Mutating a minibinder against the probable GTP-binding protein EngB

The starting design was a 78-residue helical minibinder set against a helical patch of EngB from Gammaproteobacteria.

Target sequence: MGARNENTRAGADTHPLYGRAAFLCGAARGAQLPPDRGGEVAFAGRSNVGKSSAINAITRVRSLARTSKTPGRTQQINFFQLDETRRLVDLPGYGYAKAPEALRRGWAVMVDDYLRQRRSLRGVVLLMDARRPLMALDWQLVQWCRAAGLAFCVVLTKCDKLSHSRALAARAETLSQLSRPGGDKAKDDKAKGNQAKDDQGNGEPVIVFSASRGDGIRQVRECLDGWLNA

Starting binder: DDDDEEKDEEIVEVLAKFINVMRPLGLSATELVDILSNPKIFSKLMEKFEKDNSGKLSKKKIKEAEKLHKEFQELLKR

Predicted starting complex, target first:
Amino acid sequence: MGARNENTRAGADTHPLYGRAAFLCGAARGAQLPPDRGGEVAFAGRSNVGKSSAINAITRVRSLARTSKTPGRTQQINFFQLDETRRLVDLPGYGYAKAPEALRRGWAVMVDDYLRQRRSLRGVVLLMDARRPLMALDWQLVQWCRAAGLAFCVVLTKCDKLSHSRALAARAETLSQLSRPGGDKAKDDKAKGNQAKDDQGNGEPVIVFSASRGDGIRQVRECLDGWLNA
Amino acid sequence: DDDDEEKDEEIVEVLAKFINVMRPLGLSATELVDILSNPKIFSKLMEKFEKDNSGKLSKKKIKEAEKLHKEFQELLKR
């Protein structure tokens, strides 16, 4: 009872919504999901991209999200309550190099089902390492979000490991690739004449982020605020 | 602050255009920003393409690259 309060001792910088984040439950199957009401935002990304650090930095709640990759078979969707109606969701990481093939397929089915069916899901924070953005599984998630009509933003993590100009270049390249949806086929449709980039599904934010330096926290919170009506 | 964020957004916009113009060269975004940030390297590269030996960039794209380089350098001065 008091351990969470003592670990997150309210200081002057406790965020009024995100600072209240507390573990709600883990779900390995659809029947274990909390009631599909209110609003939530999911965090997705490759294993070791820094997703737990990003969640903890954005909420300012130490140890809220943990590096959850136990050596084993079970992957879970973790839910964190913000208030009575709003949640943050920590999707299991993808691209774990030594995962058995069956576990990889189970992950894809679980995440795809969640993204397609979860009505309270309002947006996705998709984390990518700034040094290797938009790898194959990242693109799959982008395509799944777009197909489902889900808003998302891209968070380029570990930008503290790059110079400022190189971090901006990584952002520029990511924005450019998102305007050319992973392939060449769709952008070659010149018959419409209005497939201009200002009308296309671009405009997804791409945020330069560092949990250790605090870079990008405000911009991510702005996305969360918009999606959660905060 | 707002001025730094606005400057970064303008830099990113110029970088995105430059990356697209220079894409036929197959260079990484990191390599391209390093070229754009060093006026001597940029000048030598553009002199090479003015001689048109590579055929990878049209004269129109070379002029656009020079325009974007000028915009980038002006942004760095602010």

All structures and binding effects here were computed with a model, and none was measured. Residues numbered up to 78 are the binder's, and higher numbers are the target's.

The binder's first helix laid I11, V12, L15 and I19 along target L168, A169, A172 and E173. Around them, E5, E9 and R23 formed salt bridges with R218, R171 and E173, while D8 hydrogen-bonded to H164. On the second helix, A29, T30 and V33 rested against S165, R166, A169 and E173, and D34 paired with R166. Each candidate was made from the best design so far.

1. L15A+I19V shortened two side chains, L15 on L168 and A169, and I19 on A172 and E173. The candidate was predicted to engage the target far less tightly than the starting design. A15 only grazed L168 and A172, V19 moved to S176, and the binder shifted, losing D8's hydrogen bond. The smaller residues probably left too little nonpolar bulk against the target helix.

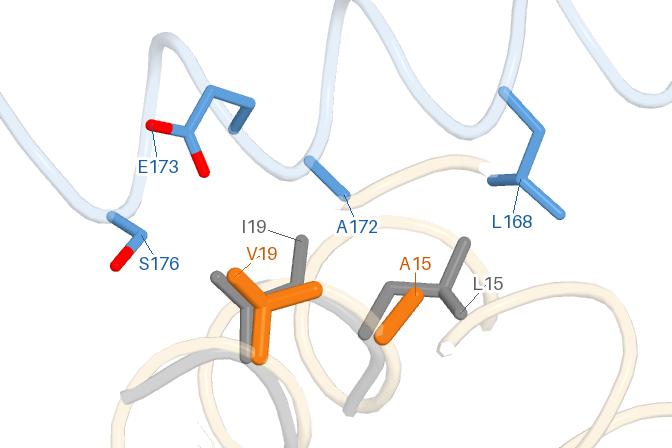
L15A+I19V near target L168, A172, E173 and S176, with the old binder laid onto the new pose, old side chains gray, new ones orange and target residues blue. These views use one predicted model apiece and draw its polar contacts as dashes; some don't hold up in repeat predictions, and the text doesn't count them.

2. V12K+I19R replaced V12, which sat among L168, R171 and A172, and I19, which covered A172 and E173. Given these mutations, the model expected greatly diminished binding. It found no reliable placement for the binder. Long cationic side chains plausibly suited this largely nonpolar strip poorly, especially beside R171.

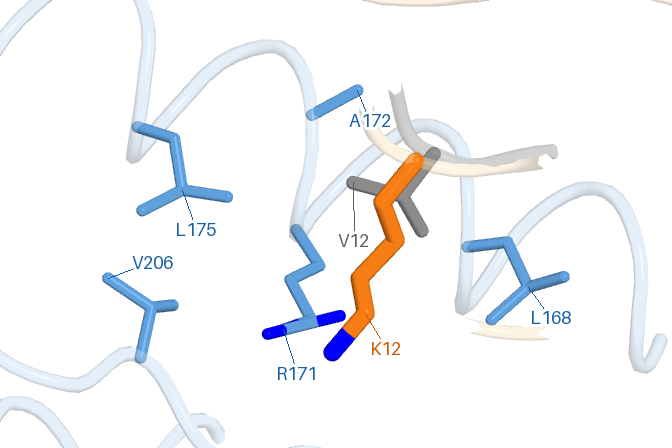
V12K, laid onto the earlier design's pose, with target L168, R171, A172 and L175.

3. A16H+N20L+R23L changed A16, which grazed A172, N20, which had no lasting contact, and R23, which bonded to E173 and S176 but lay near the like-charged R180. The modelled complex was less stable. H16 reached L175 and S176, L20 met S176, and L23 made no lasting contact. The binder shifted and V33 left S165 and R166, so the added contacts may have come at the expense of the overall fit.

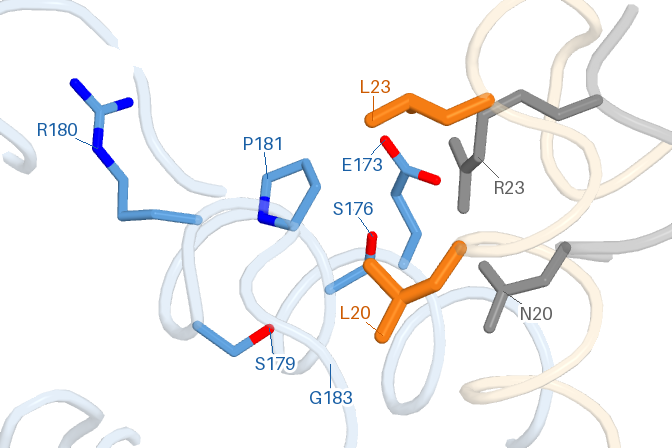
R23L and N20L near target E173, S176, S179 and R180.

4. E5I+E9S+R23L removed the charges that paired with R218, R171 and E173, respectively. In the prediction, the binder held the target much less firmly. I5 and S9 barely reached their former partners, L23 leaned on R180, and the pose moved. Losing several salt bridges together was the likely cost, though their shares could not be separated.

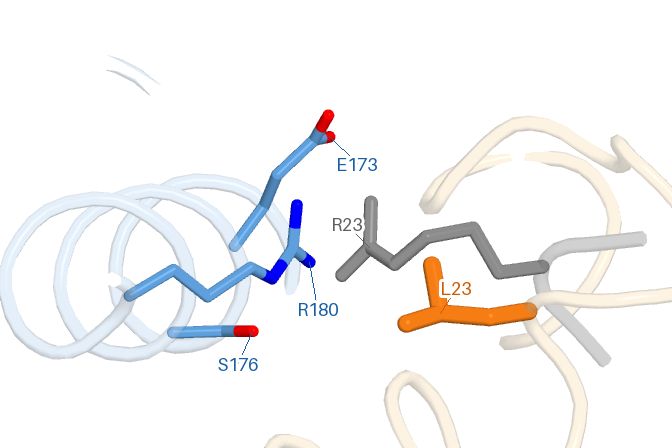
R23L with target E173, S176 and R180.

5. T30Q+V33D altered the second helix, where T30 lay against R166 and V33 against S165, R166 and A169. The candidate was predicted to underperform the best design so far by a wide margin. Q30 hydrogen-bonded to R166 and D33 touched it, but D34's salt bridge and A29's packing disappeared. A carboxylate was probably a poor substitute for valine's nonpolar surface.

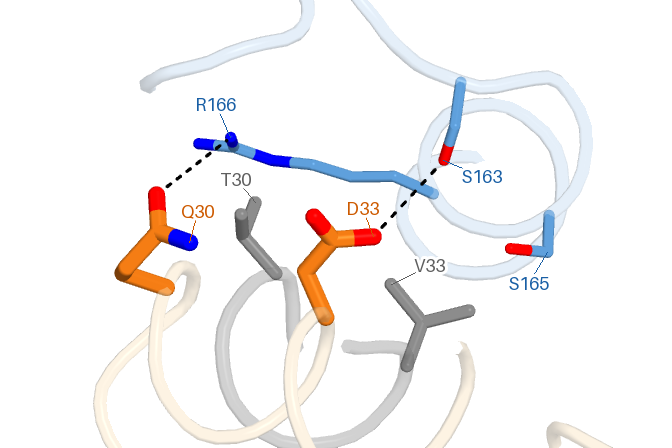
V33D and T30Q near target S163, S165 and R166, with the old binder laid onto the new pose.

6. E5M+R23Y+D34V replaced the salt-bridge partners of R218, E173 and R166. Predicted binding suffered. M5 only brushed R218, Y23 lay against R180, and V34 had no lasting contact. The first helix gained packing on A172 and S176, but this apparently did not offset the lost charge pairs and the loosening at A29 and T30.

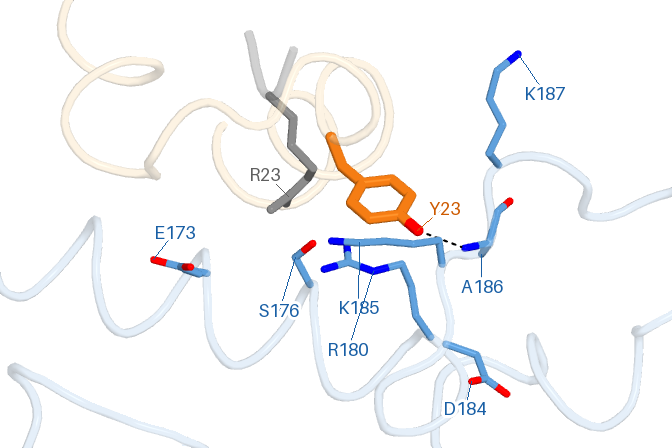
R23Y with target E173, S176, R180 and D184.

7. V12M+V33I enlarged two valines, one on L168, R171 and A172 and the other on S165, R166 and A169. The binder was predicted to engage the target far less tightly than the best design so far. No dependable pose emerged. Both mutations kept nonpolar character, which suggested a problem of size or shape at one or both positions.

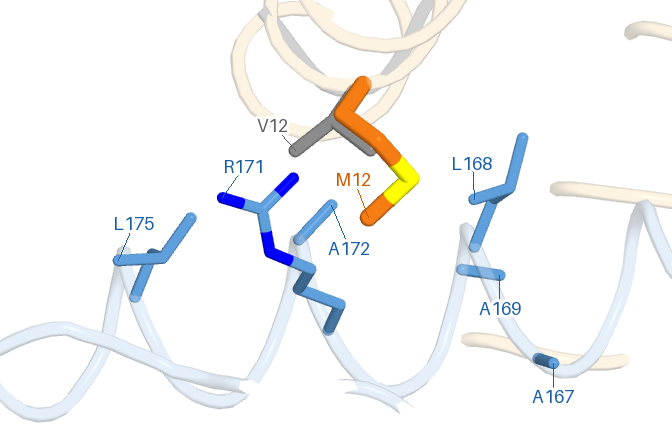
V12M, laid onto the earlier design's pose, with target L168, R171, A172 and L175.

8. D8Y+E9Q+V33A changed D8, which bonded to H164 and touched L168, E9, which paired with R171, and V33, which covered S165, R166 and A169. The model expected sharply diminished binding. It could not place the binder with confidence. Removing two acidic anchors while shrinking the second helix's contact may have weakened both sides of the interface.

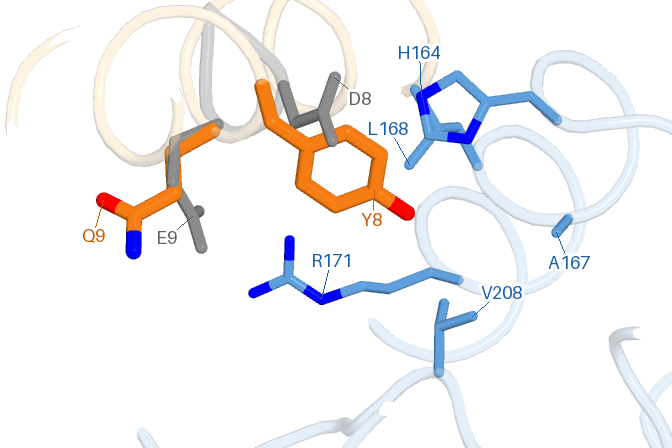
D8Y and E9Q, laid onto the earlier design's pose, with target H164, L168 and R171.

9. V12E+A16T+H69F replaced V12 in its niche among L168, R171 and A172, A16 just beside A172, and H69, which had no steady contact. The computed complex was much less stable. E12 formed a salt bridge with R171 but left A172, and E9 lost its own bridge to R171. T16 still only skimmed A172, and F69 stayed off the target. The new glutamate seemingly displaced an existing charge pair while giving up valine's fit.

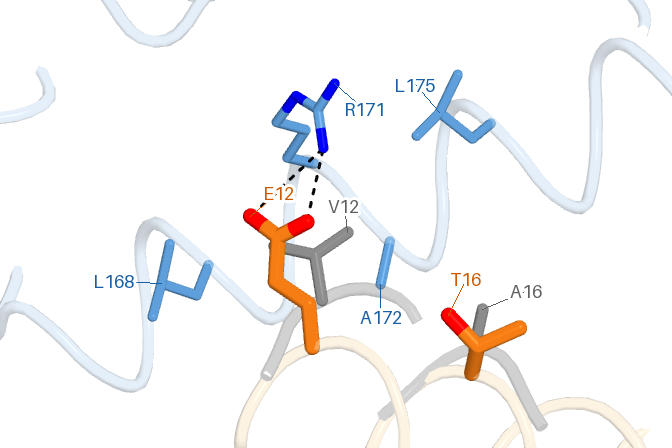
V12E and A16T with target L168, R171, A172 and L175.

10. L15Y+I19L+R23Q changed L15 on L168 and A169, I19 on A172 and E173, and R23, the partner of E173 and S176. The modelled binder held the target about as firmly as before, and the starting design was kept. Y15 spanned L168, A169 and A172, and L19 kept the isoleucine's contacts. Q23 lost touch with the target, and D34's salt bridge also went. Either broader packing compensated, or those polar contacts mattered little.

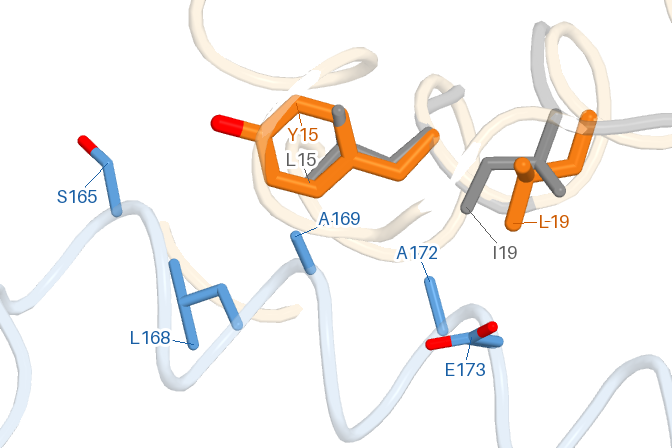
L15Y and I19L with target L168, A169, A172 and E173.

11. D8N+E9D modified the acids that bonded to H164 and R171. The candidate was predicted to underperform the best design so far. D9 kept the salt bridge, whereas N8 barely reached H164 and no longer rested on L168, which I11 also left. The lost hydrogen bond at position 8 seemed the likelier cause.

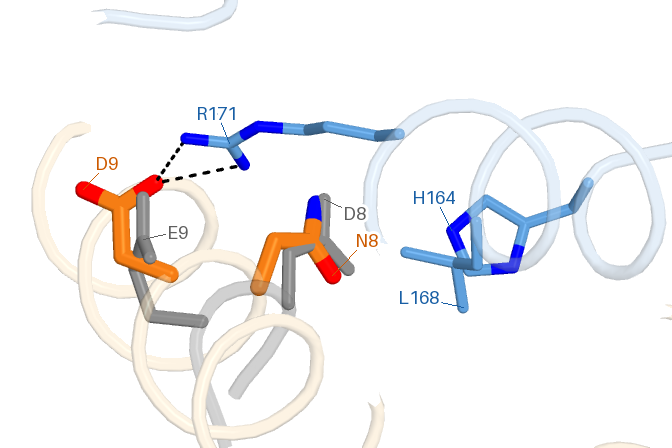
D8N and E9D with target H164, L168 and R171.

12. R23K+V33I made conservative swaps at R23, bonded to E173 and S176, and V33, resting on S165, R166 and A169. Binding suffered in the prediction. K23 made no lasting contact, and I33 kept S165 and A169 but not R166. Neither loss clearly explained the result. Because this candidate retained a pose with I33, V12M became the stronger suspect in candidate 7.

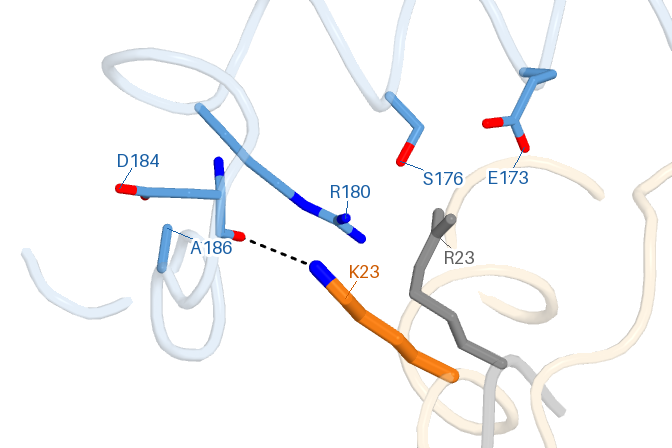
R23K with target E173, S176 and R180.

13. D1S+E9D+E64R changed R171's partner E9 and two residues without steady target contacts, D1 and E64. The binder was predicted to engage the target more tightly than the starting design, and it became the best design so far. D9 kept the bridge to R171, while S1 and R64 stayed off the target. L15 and A16 settled onto A172, and A16 also reached L175, although I11, L15 and V33 each lost a contact. The shorter acid may have seated the helix differently, but no mutation was isolated. E9D had also appeared in candidate 11, so this result reinforced the suspicion of D8N there.

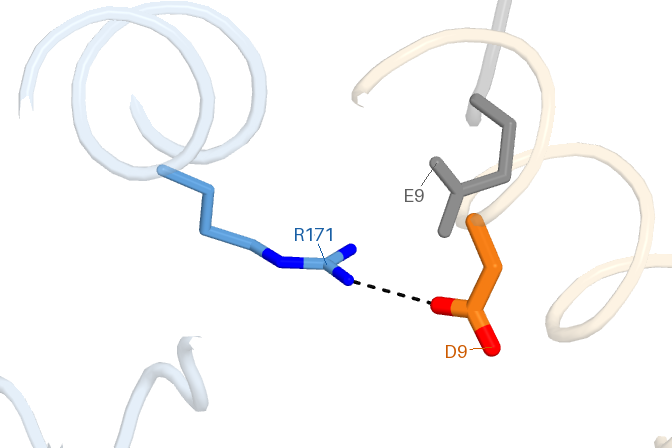
E9D with target R171.

14. L25F+V33F, added to candidate 13, replaced L25, which had no steady contact, and V33, which by then rested on A169. The model expected improved binding, and both mutations were carried forward. F33 lay against S165 and L168, while F25 stayed clear of the target. The ring at position 33 probably gave better cover to nonpolar L168, though an indirect effect of F25 could not be excluded.

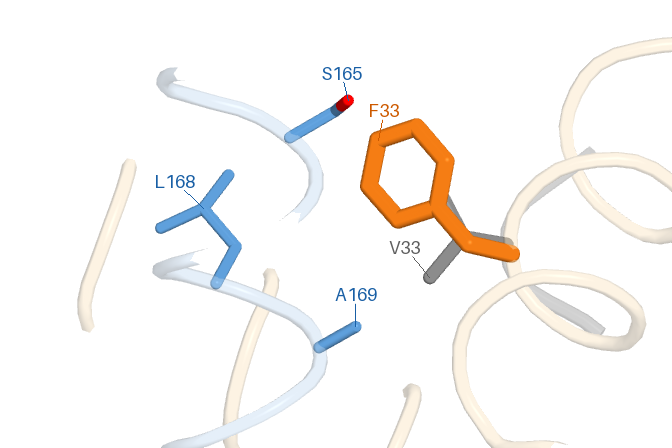
V33F with target S165, L168 and A169.

15. K17Q+R23G, added to candidate 14, changed K17, which had no lasting contact, and R23, which now hydrogen-bonded to S176. The modelled complex was about equally stable, so candidate 14 was kept. Neither new residue made a steady contact. Together with candidate 10, this suggested that the arginine was dispensable.

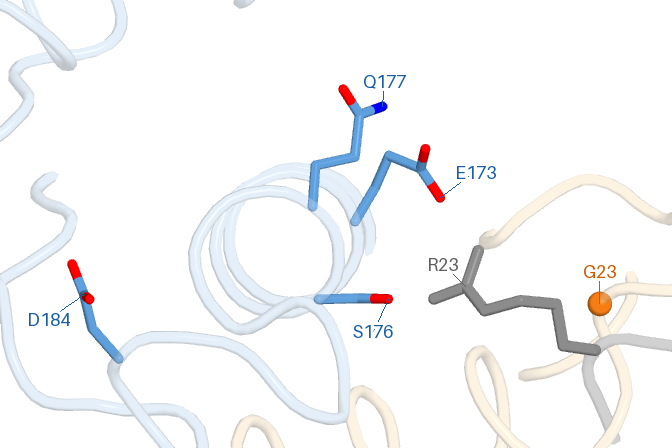
R23G with target E173, S176 and Q177.

The best design overall was candidate 14, carrying D1S+E9D+L25F+V33F+E64R. It was predicted to bind better than the starting design, with a confidently modelled interface.

Final binder: SDDDEEKDDEIVEVLAKFINVMRPFGLSATELFDILSNPKIFSKLMEKFEKDNSGKLSKKKIKRAEKLHKEFQELLKR

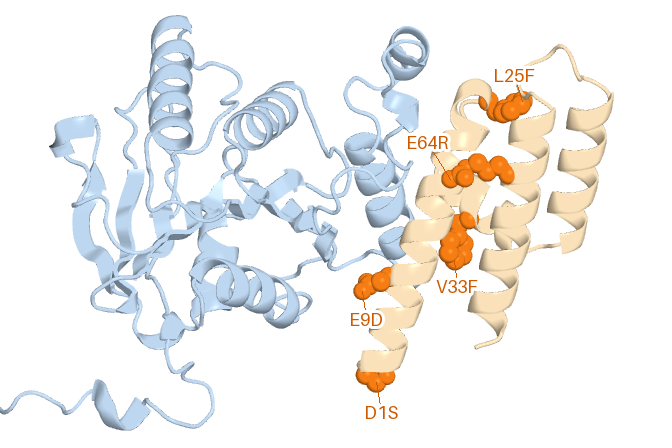
The whole final complex, with the target pale blue, the binder pale orange and side chains that differ from the start as orange spheres.

The predictions favored a nonpolar strip on the binder covering target L168, A169, A172 and L175. That meant a compact valine at 12, substantial hydrophobic side chains at 15 and 19, and alanines fitting closely at 16 and 29. Phenylalanine at 33, against S165 and L168, was favored in combination with L25F.

Around this strip, the predictions favored acidic residues, with E5 facing R218, D8 facing H164 and D9 facing R171. N20 and R23 hydrogen-bonded to S176 in the final model, although position 23 appeared to need no particular side chain. Since mutations always came in groups, these preferences remained inferences. The changes to avoid were charged or longer residues at 12, shrinking 15 and 19 together, aspartate or alanine at 33, and stripping away the acids that faced the target's basic residues.